# Mutations in a minibinder against Nocardia carboxymuconolactone decarboxylase

The target was carboxymuconolactone decarboxylase from Nocardia.

Target sequence: MEARFKLFGNTVTTSFVKRLTMASKVVDESTLPEATYELVKIRASQINGCGYCTDMHTKDAAHAGESTVRINLVAAWREATVFTEPERAALALTEEATRLADGGHVSESTWEQIRKHYDDDQIGALLAAIAMINAWNRLNAIARTPAGDYVPGQWA

Starting binder sequence: KKRMRSLFQQFLNFAAKQGGGDKEKIEKLMKKLNTKPDLDDDDFDAIFDLMEKYNPKIFMYFQ

A model of the two together, with the target as the first chain:
């Protein structure tokens, strides 16, 4: 299977993804825990059905030491016993902010939990993380980027 | 943080081997990466400009 559109064979998309990548610096330099960032990326990618993003971020999480049980239970986190209260808040925010078109906004109860567990800069990082992963989900889903062959820890 | 730094190191090593006109710039960035906990914005921009020049497919690893 190959992609229907080559993201790097086009000047506009290459330039866009470069700048999207540059923006990731703000999350990388923040105090948002890296494990939380990976959970956000996995959950948004599952909801949006992005094969490449799901392949990449589950493998990156595992490579960074994330447990199989936590990775496999992200999609069912509400019934899972393996996530902390801050992680549950981030997952709730991610779901609500990814499903905006389904008629829901971010609920007051989710916002209250976010404010309880994260400082203002971490909240800024969560907003950036969610926006960026949703942008990547759209690019890869539209282009039909194949999933399954991602190898973490090595480029090329 | 650790992953991004690793990707920067891997890319800069690759780019240094390509024989382009950027060897001095690449070596300077490699030194900064190895001696500083955080790169400044100009250093980030320079690395991403080099990535676009030498192999933009690496951007897939920053999602």
């Amino acid at each position: 299977m190959e992609a229907r559109f080559k993201l790097f064979g086009n000047t506009v998309t290459t330039s866009f993804v470069k700048r999207l990548t540059m923006a990731s610096k703000v999350v990388d330099e923040s105090t948002l825990p890296e494990a939380t960032y990976e959970l956000v990326k996995i959950r948004a990618s599952q909801i949006n059905g992005c094969g490449y993003c799901t392949d990449m971020h589950t493998k990156d999480a595992a490579h960074a030491g994330e447990s199989t049980v936590r990775i496999n239970l992200v999609a069912a986190w509400r019934e899972a016993t393996v996530f902390t209260e801050p992680e549950r808040a981030a997952l709730a925010l991610t779901e609500e902010a990814t499903r905006l078109a389904d008629g829901g906004h971010v609920s007051e109860s989710t916002w209250e939990q976010i404010r309880k567990h994260y400082d203002d800069d971490q909240i800024g990082a969560l907003l950036a993380a969610i926006a960026m992963i949703n942008a990547w989900n759209r690019l890869n889903a539209i282009a039909r980027t194949p999933a399954g062959d991602y190898v973490p820890g090595q480029w090329a | 943080k650790k992953r991004m730094r690793s990707l920067f190191q891997q890319f800069l090593n690759f780019a240094a081997k390509q024989g382009g006109g950027d060897k001095e710039k690449i070596e300077k960035l490699m030194k900064k990466l190895n001696t500083k906990p955080d790169l400044d914005d100009d250093d980030f921009d320079a690395i991403f400009d080099l990535m676009e020049k030498y192999n933009p497919k690496i951007f897939m690893y920053f999602q």

All structures and binding outcomes are predictions from modelled interfaces rather than measurements.

## Trial 1: D38R

Once D38R was introduced, the predicted interaction remained about the same, and the starting design stayed the reference. Binder Asp38, in a loop, had sat near the like charge of target Glu29. Arginine packed against that glutamate without forming a salt bridge, so relieving the repulsion was apparently not enough.

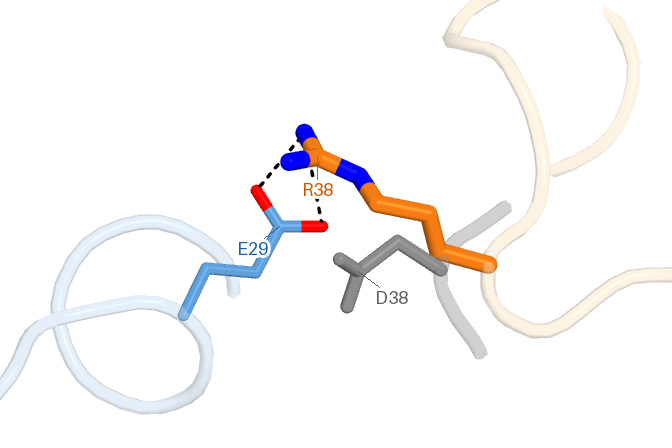
D38R beside target Glu29, with the old side chain gray, the new one orange and target residues blue. The close-ups each come from a single predicted structure, whose polar contacts are dashed; only those that persist from model to model count as bonds in the text.

## Trial 2: F48L

With F48L, the binder was predicted to bind far more avidly, and this design became the reference. In helix 3, leucine covered the same target residues as phenylalanine: Lys18, Thr21 and Met22. Binder Leu39 gained a backbone hydrogen bond to target Lys25, and binder Met60 reached target Trp136. The smaller side chain may have let the binder settle more closely.

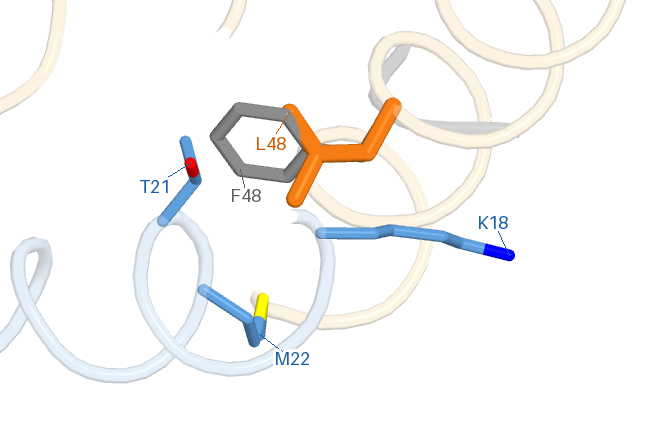
F48L with target Lys18, Thr21 and Met22.

## Trial 3: D38Y and K57E

D38Y and K57E were examined together. They enhanced predicted binding and were carried forward. Binder Tyr38 lay against target Glu29 without the aspartate's repulsion, while Glu57 in helix 4 touched target Phe8 as lysine had. Since arginine had also removed that repulsion without benefit, the tyrosine ring or the charge reversal at 57 may have mattered, but neither was isolated.

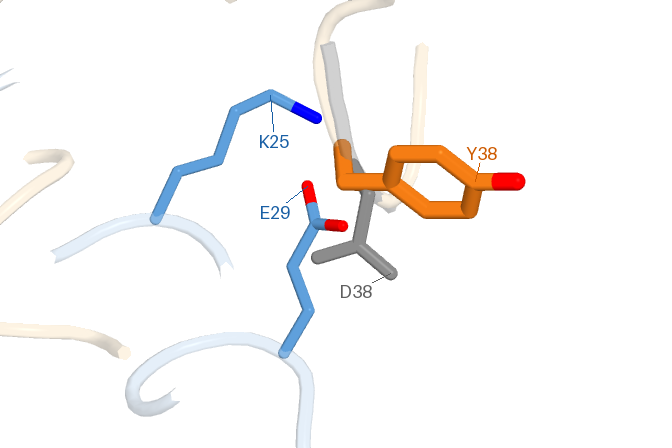
D38Y with target Lys25 and Glu29.

## Trial 4: R3Y, L7E, F59H and M60I

Once R3Y, L7E, F59H and M60I were introduced, the predicted interaction weakened greatly, and they were discarded. No reliable binding arrangement emerged. In the reference, binder Arg3 formed a salt bridge with target Asp60, and Leu7 grazed target Trp155. Binder Phe59 covered target Phe8, Val17, Lys18 and Thr21, while Met60 met target Phe8, Tyr52 and Trp136. Disturbing both helix 1 and this largely hydrophobic patch of helix 4 was probably too much.

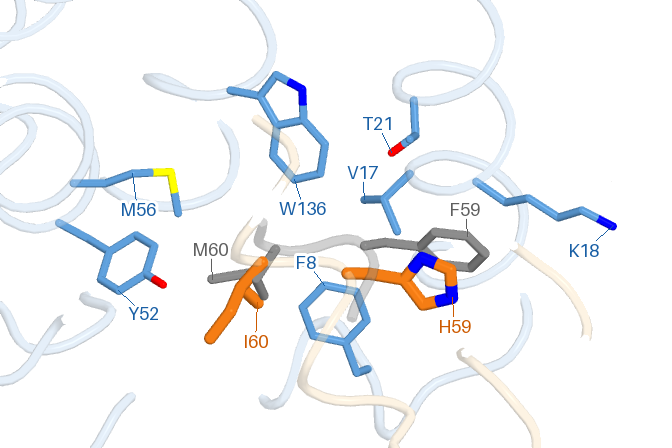
M60I and F59H among target Phe8, Val17, Lys18, Thr21, Tyr52, Met56 and Trp136.

## Trial 5: F14D, F44I, D49Q and E52Y

With F14D, F44I, D49Q and E52Y, the binder was expected to bind less avidly, and the reference stood. Binder Gln49 and Tyr52, in helix 3, touched target Lys18 but could not replace the former salt bridges. Binder Asp14 traded aromatic packing on target Trp155 for a hydrogen bond, and Ile44 kept the phenylalanine's partners. Lost charge pairing and reduced hydrophobic surface were both plausible costs.

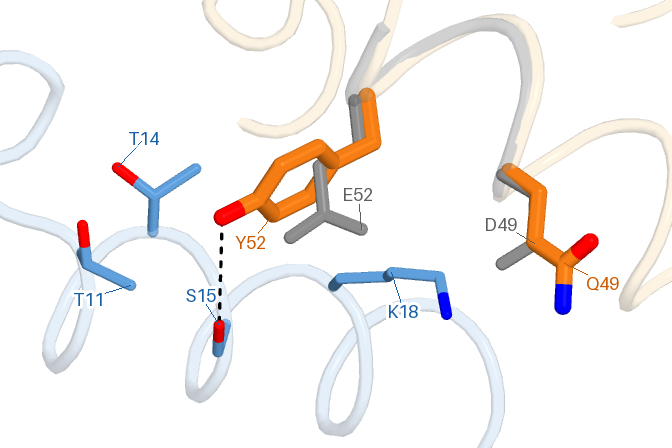
E52Y and D49Q near target Thr11, Thr14, Ser15 and Lys18.

## Trial 6: D45E and I58V

D45E and I58V were examined together. Predicted binding was essentially unaffected, and neither was kept. Binder residue 45, in helix 3, only brushed target Met22 as either acid. In helix 4, binder Val58 still rested on target Trp155, suggesting that the extra carbon of isoleucine added little.

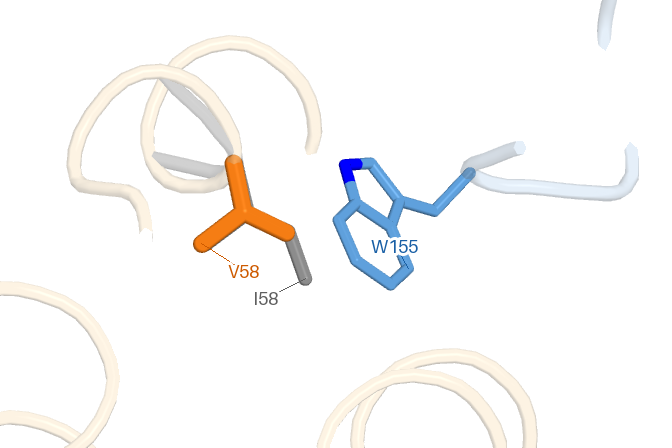
I58V beside target Trp155.

## Trial 7: F11H and L39R

Once F11H and L39R were introduced, the modelled interaction weakened sharply, and both were dropped. Binder Phe11 in helix 1 had packed against target Trp155, whereas the more polar histidine made no lasting contact. Binder Arg39 preserved the loop's backbone hydrogen bond to target Lys25, although neighbouring Tyr38 left target Glu29. Either the lost aromatic contact or a disturbed loop could have been responsible.

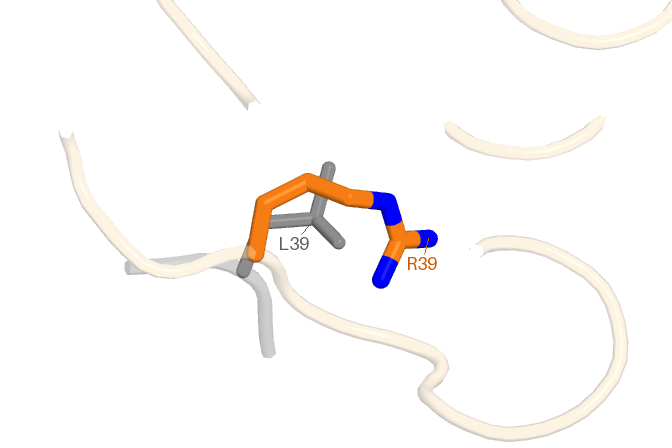
L39R, with no target residue close enough to be drawn.

## Trial 8: K2T

With K2T, the binder was predicted to bind much as before, and the reference was retained. Neither lysine nor threonine at this helix 1 position engaged the target consistently, which probably explained the tolerance.

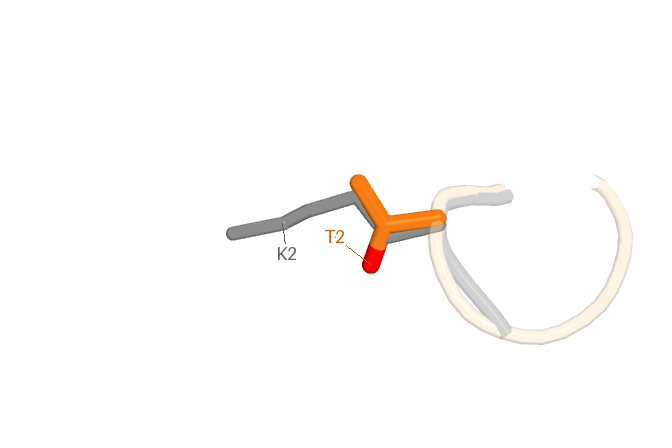
K2T, with no target residue near enough to be shown.

## Trial 9: Q10V, L39M, N55G and F62N

Q10V, L39M, N55G and F62N were examined together. They greatly diminished predicted binding, gave no dependable model of the complex and were set aside. Valine could not reproduce the hydrogen bond from binder Gln10 to the backbone of target Trp155, and glycine removed the Asn55 side chain beside that tryptophan. Binder Asn62 replaced a ring lying on target Thr21, while residue 39 had bonded through its backbone. The individual costs could not be separated.

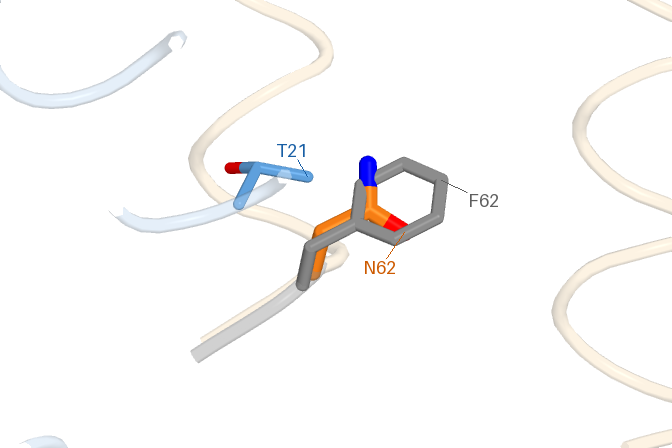
F62N beside target Thr21.

## Trial 10: E57D, I58V, F59M and Q63R

Once E57D, I58V, F59M and Q63R were introduced, the predicted interaction became much weaker, and the reference stood. Binder Met59 retained target Phe8 and Lys18 but lost Val17 and Thr21. At the binder's C terminus, Arg63 kept the glutamine's packing but not its hydrogen bond to target Asn140. The shorter binder Asp57 scarcely reached target Phe8. These losses seemed likelier causes than the previously tolerated Val58.

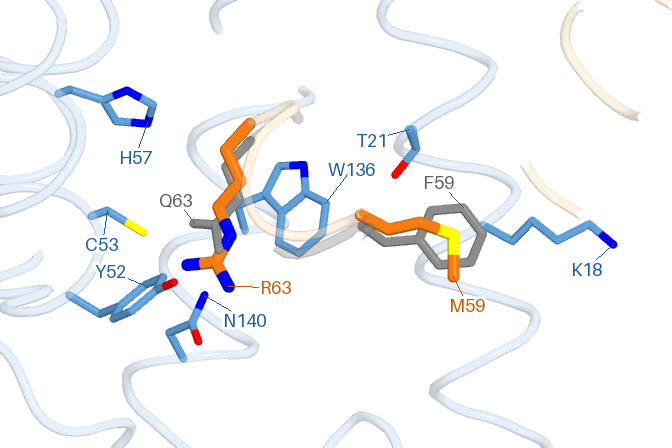
Q63R and F59M with target Lys18, Thr21, Tyr52, Trp136 and Asn140.

## Trial 11: M4Y and F44Q

With M4Y and F44Q, the binder was expected to bind far less avidly, and neither was kept. Binder Tyr4 in helix 1 added hydrogen bonds to target Ser24 and Asp28, but Gln44 in helix 3 lost the phenylalanine's contact with target Met22. Binder Arg3 also lost its hydrogen bond to target Tyr150 and approached the like charge of target Lys41. The new bonds apparently did not offset these changes.

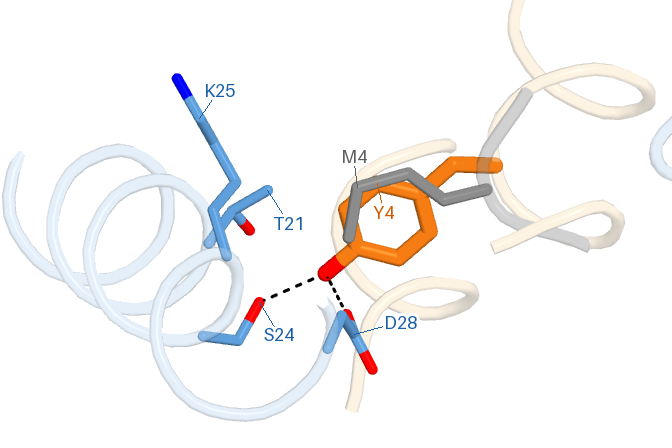
M4Y with target Thr21, Ser24, Lys25 and Asp28.

## Trial 12: L48M, E57V, F59Y and F62L

L48M, E57V, F59Y and F62L were examined together. They diminished predicted binding substantially and were discarded. Each new side chain kept its predecessor's target partners, so the contacts at these positions did not explain the drop. Binder Gln63, however, lost its packing on target Tyr52 and its hydrogen bond to Asn140, suggesting a shift at the end of helix 4.

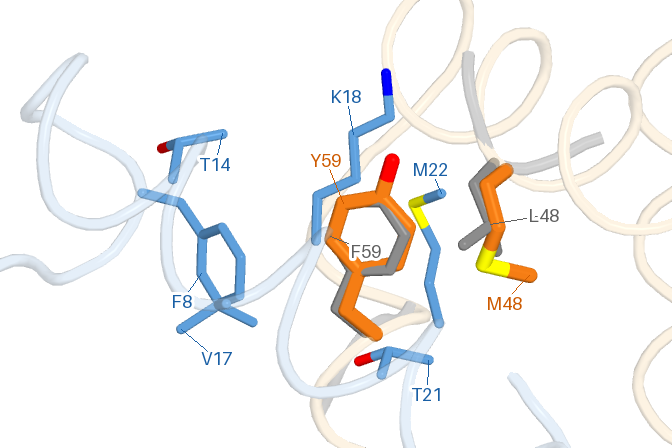
F59Y and L48M with target Phe8, Thr14, Val17, Lys18, Thr21 and Met22.

## Trial 13: E52Q and I58V

Once E52Q and I58V were introduced, the predicted interaction persisted almost unaltered, and the reference was retained. Binder Val58 again met target Trp155. Binder Gln52 gave up the glutamate's salt bridge to target Lys18 and touched Thr14 instead. Binder Asp45 now paired with that lysine, so the acids of helix 3 may have been able to substitute for one another.

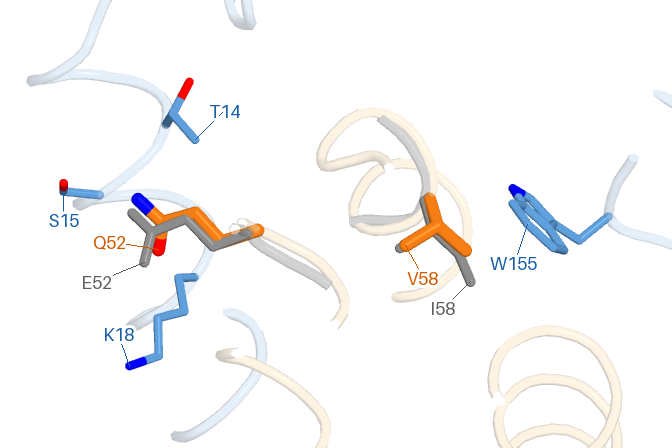
E52Q and I58V with target Thr14, Ser15, Lys18 and Trp155.

## Trial 14: F44L and F59S

With F44L and F59S, the binder was predicted to bind much less avidly, and both were dropped. Binder Leu44 still covered target Met22 and Lys25. Binder Ser59, small and polar, only grazed target Phe8 and Trp136 and no longer packed on Val17, Lys18 or Thr21. This was the most evident loss, although the leucine may have contributed.

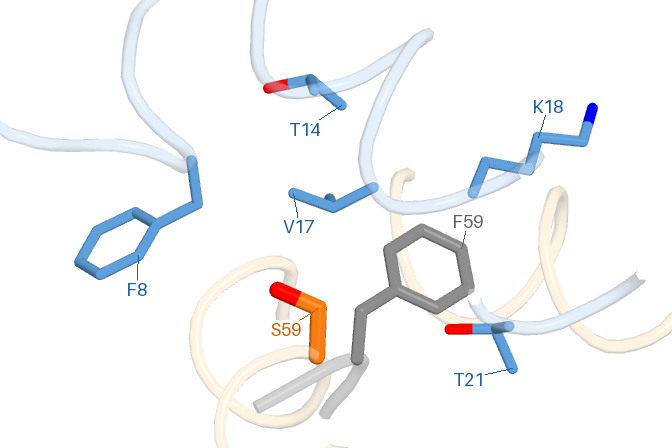
F59S with target Phe8, Thr14, Val17, Lys18 and Thr21.

## Trial 15: F44I

F44I was examined alone. It diminished predicted binding and was not kept. Isoleucine still touched target Met22 and Lys25, but binder Leu39 lost its backbone hydrogen bond to Lys25, as in trials 5 and 11. The broad phenylalanine ring may have helped position that lysine against the binder's loop. F44I could therefore have accounted for some of the decline in trial 5.

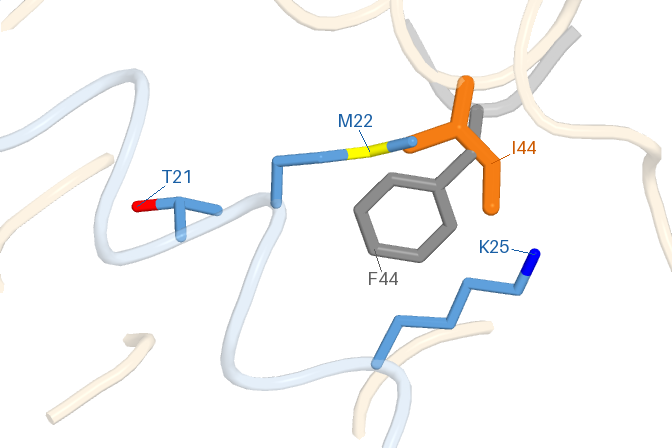
F44I with target Thr21, Met22 and Lys25.

## Trial 16: F11Y, L39G, D40E and E52R

Once F11Y, L39G, D40E and E52R were introduced, the predicted interaction weakened greatly, and the reference stood. The complex could not be modelled with confidence. Binder Arg52 put a positive charge where glutamate had paired with target Lys18, and Tyr11 added a hydroxyl to a ring that had met target Trp155. Gly39 may have loosened the binder loop beside target Lys25, which Asp40 had only brushed. No single cause was established.

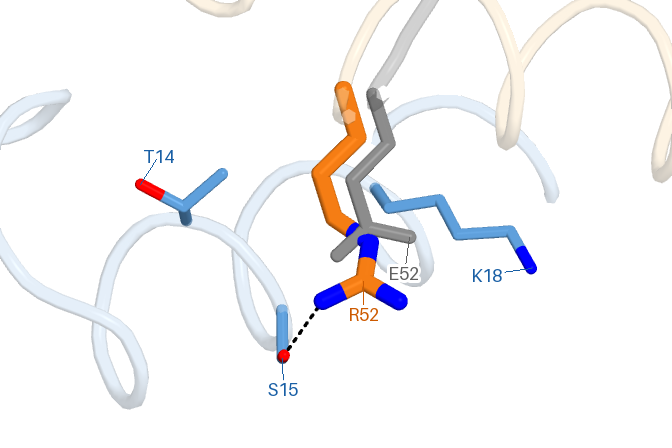
E52R with target Thr14, Ser15 and Lys18.

## Trial 17: Q10M and F59Q

With Q10M and F59Q, the binder was expected to bind far less avidly, and both were discarded. Of the phenylalanine's target partners, binder Gln59 kept only Val17. Binder Met10 packed on target Trp155 and Ala156 but lost the hydrogen bond to the target backbone, and neighbouring Phe11 lost contact with Trp155. Both swaps in polarity appeared poorly matched to their surroundings.

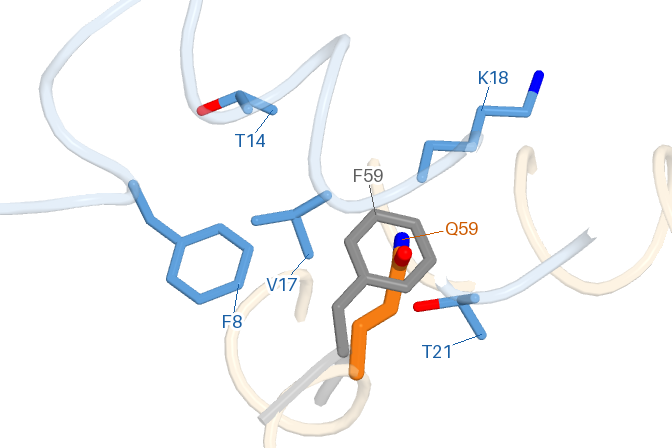
F59Q with target Phe8, Thr14, Val17, Lys18 and Thr21.

## Trial 18: R3K, S6R, F14W and L33V

R3K, S6R, F14W and L33V were examined together. They enhanced predicted binding, and this design became the reference. In helix 1, binder Lys3 kept the salt bridge to target Asp60 but lost the hydrogen bond to Tyr150. Binder Arg6 reached target Gly153, where serine had made no lasting contact, and Trp14 presented a larger ring to target Trp155. Residue 33 in helix 2 remained uninvolved. Added packing may have helped, though no mutation was isolated.

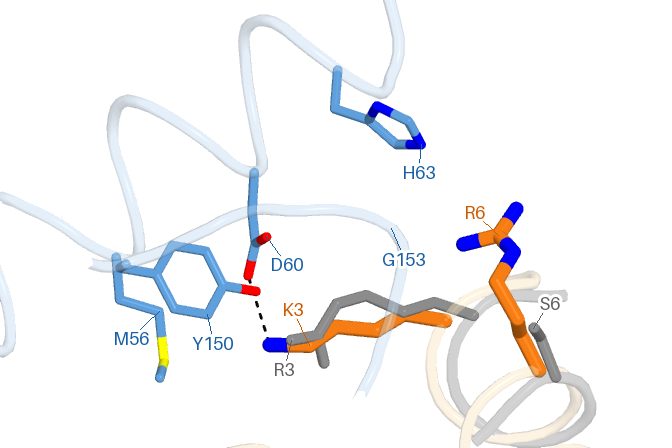
R3K and S6R with target Met56, Asp60, His63, Tyr150 and Gly153.

## Trial 19: M4L, D40L, D41S and L48F

Once M4L, D40L, D41S and L48F were introduced, the predicted interaction weakened sharply, and none was kept. Binder Ser41 lost the aspartate's salt bridge to target Lys25 and its contact with Met22. Binder Leu4 hardly reached target Asp28, and Leu40 made no lasting contact. Phe48 kept the same target partners but reversed the favourable mutation of trial 2, which probably added to the cost.

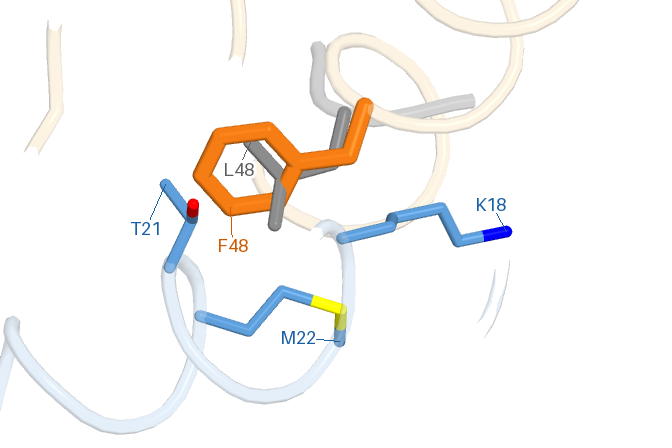
L48F with target Lys18, Thr21 and Met22.

## Final design and target preferences

The best design came from trial 18 and carried R3K, S6R, F14W, L33V, D38Y, F48L and K57E. It was predicted to bind far better than the starting design, with a confidently modelled interface.

Final binder sequence: KKKMRRLFQQFLNWAAKQGGGDKEKIEKLMKKVNTKPYLDDDDFDAILDLMEKYNPEIFMYFQ

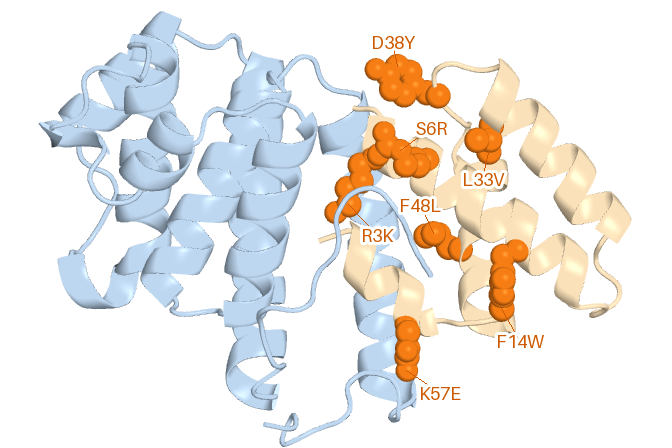
The final complex, with the target pale blue, the binder pale orange and side chains that differ from the start as orange spheres.

The predictions favoured closely fitted hydrophobic side chains against the target helix spanning Val17 to Lys25. Single mutations gave the firmest evidence: leucine was preferred to phenylalanine at binder position 48, and phenylalanine to isoleucine at 44. Every design replacing binder Phe59 fared far worse, although each carried other mutations. Beside it, binder Met60 packed on target Phe8, Tyr52 and Trp136. Target Trp155 was best served by phenylalanine at binder position 11 and a large aromatic residue at 14, with isoleucine or valine at 58.

Around this packing, the predictions favoured acids at binder positions 41, 49 and 52 facing target Lys25 and Lys18, although Glu52 appeared dispensable when Asp45 took over. The best design also kept a basic residue at 3 opposite target Asp60, tyrosine at 38 against target Glu29, and glutamines at 10 and 63 for hydrogen bonds to the target's C-terminal backbone and Asn140. The changes to avoid, judged mostly from combined mutations, were polar replacements for the interface phenylalanines, loss of those glutamines, and removal or reversal of the negative charge facing the target's lysines.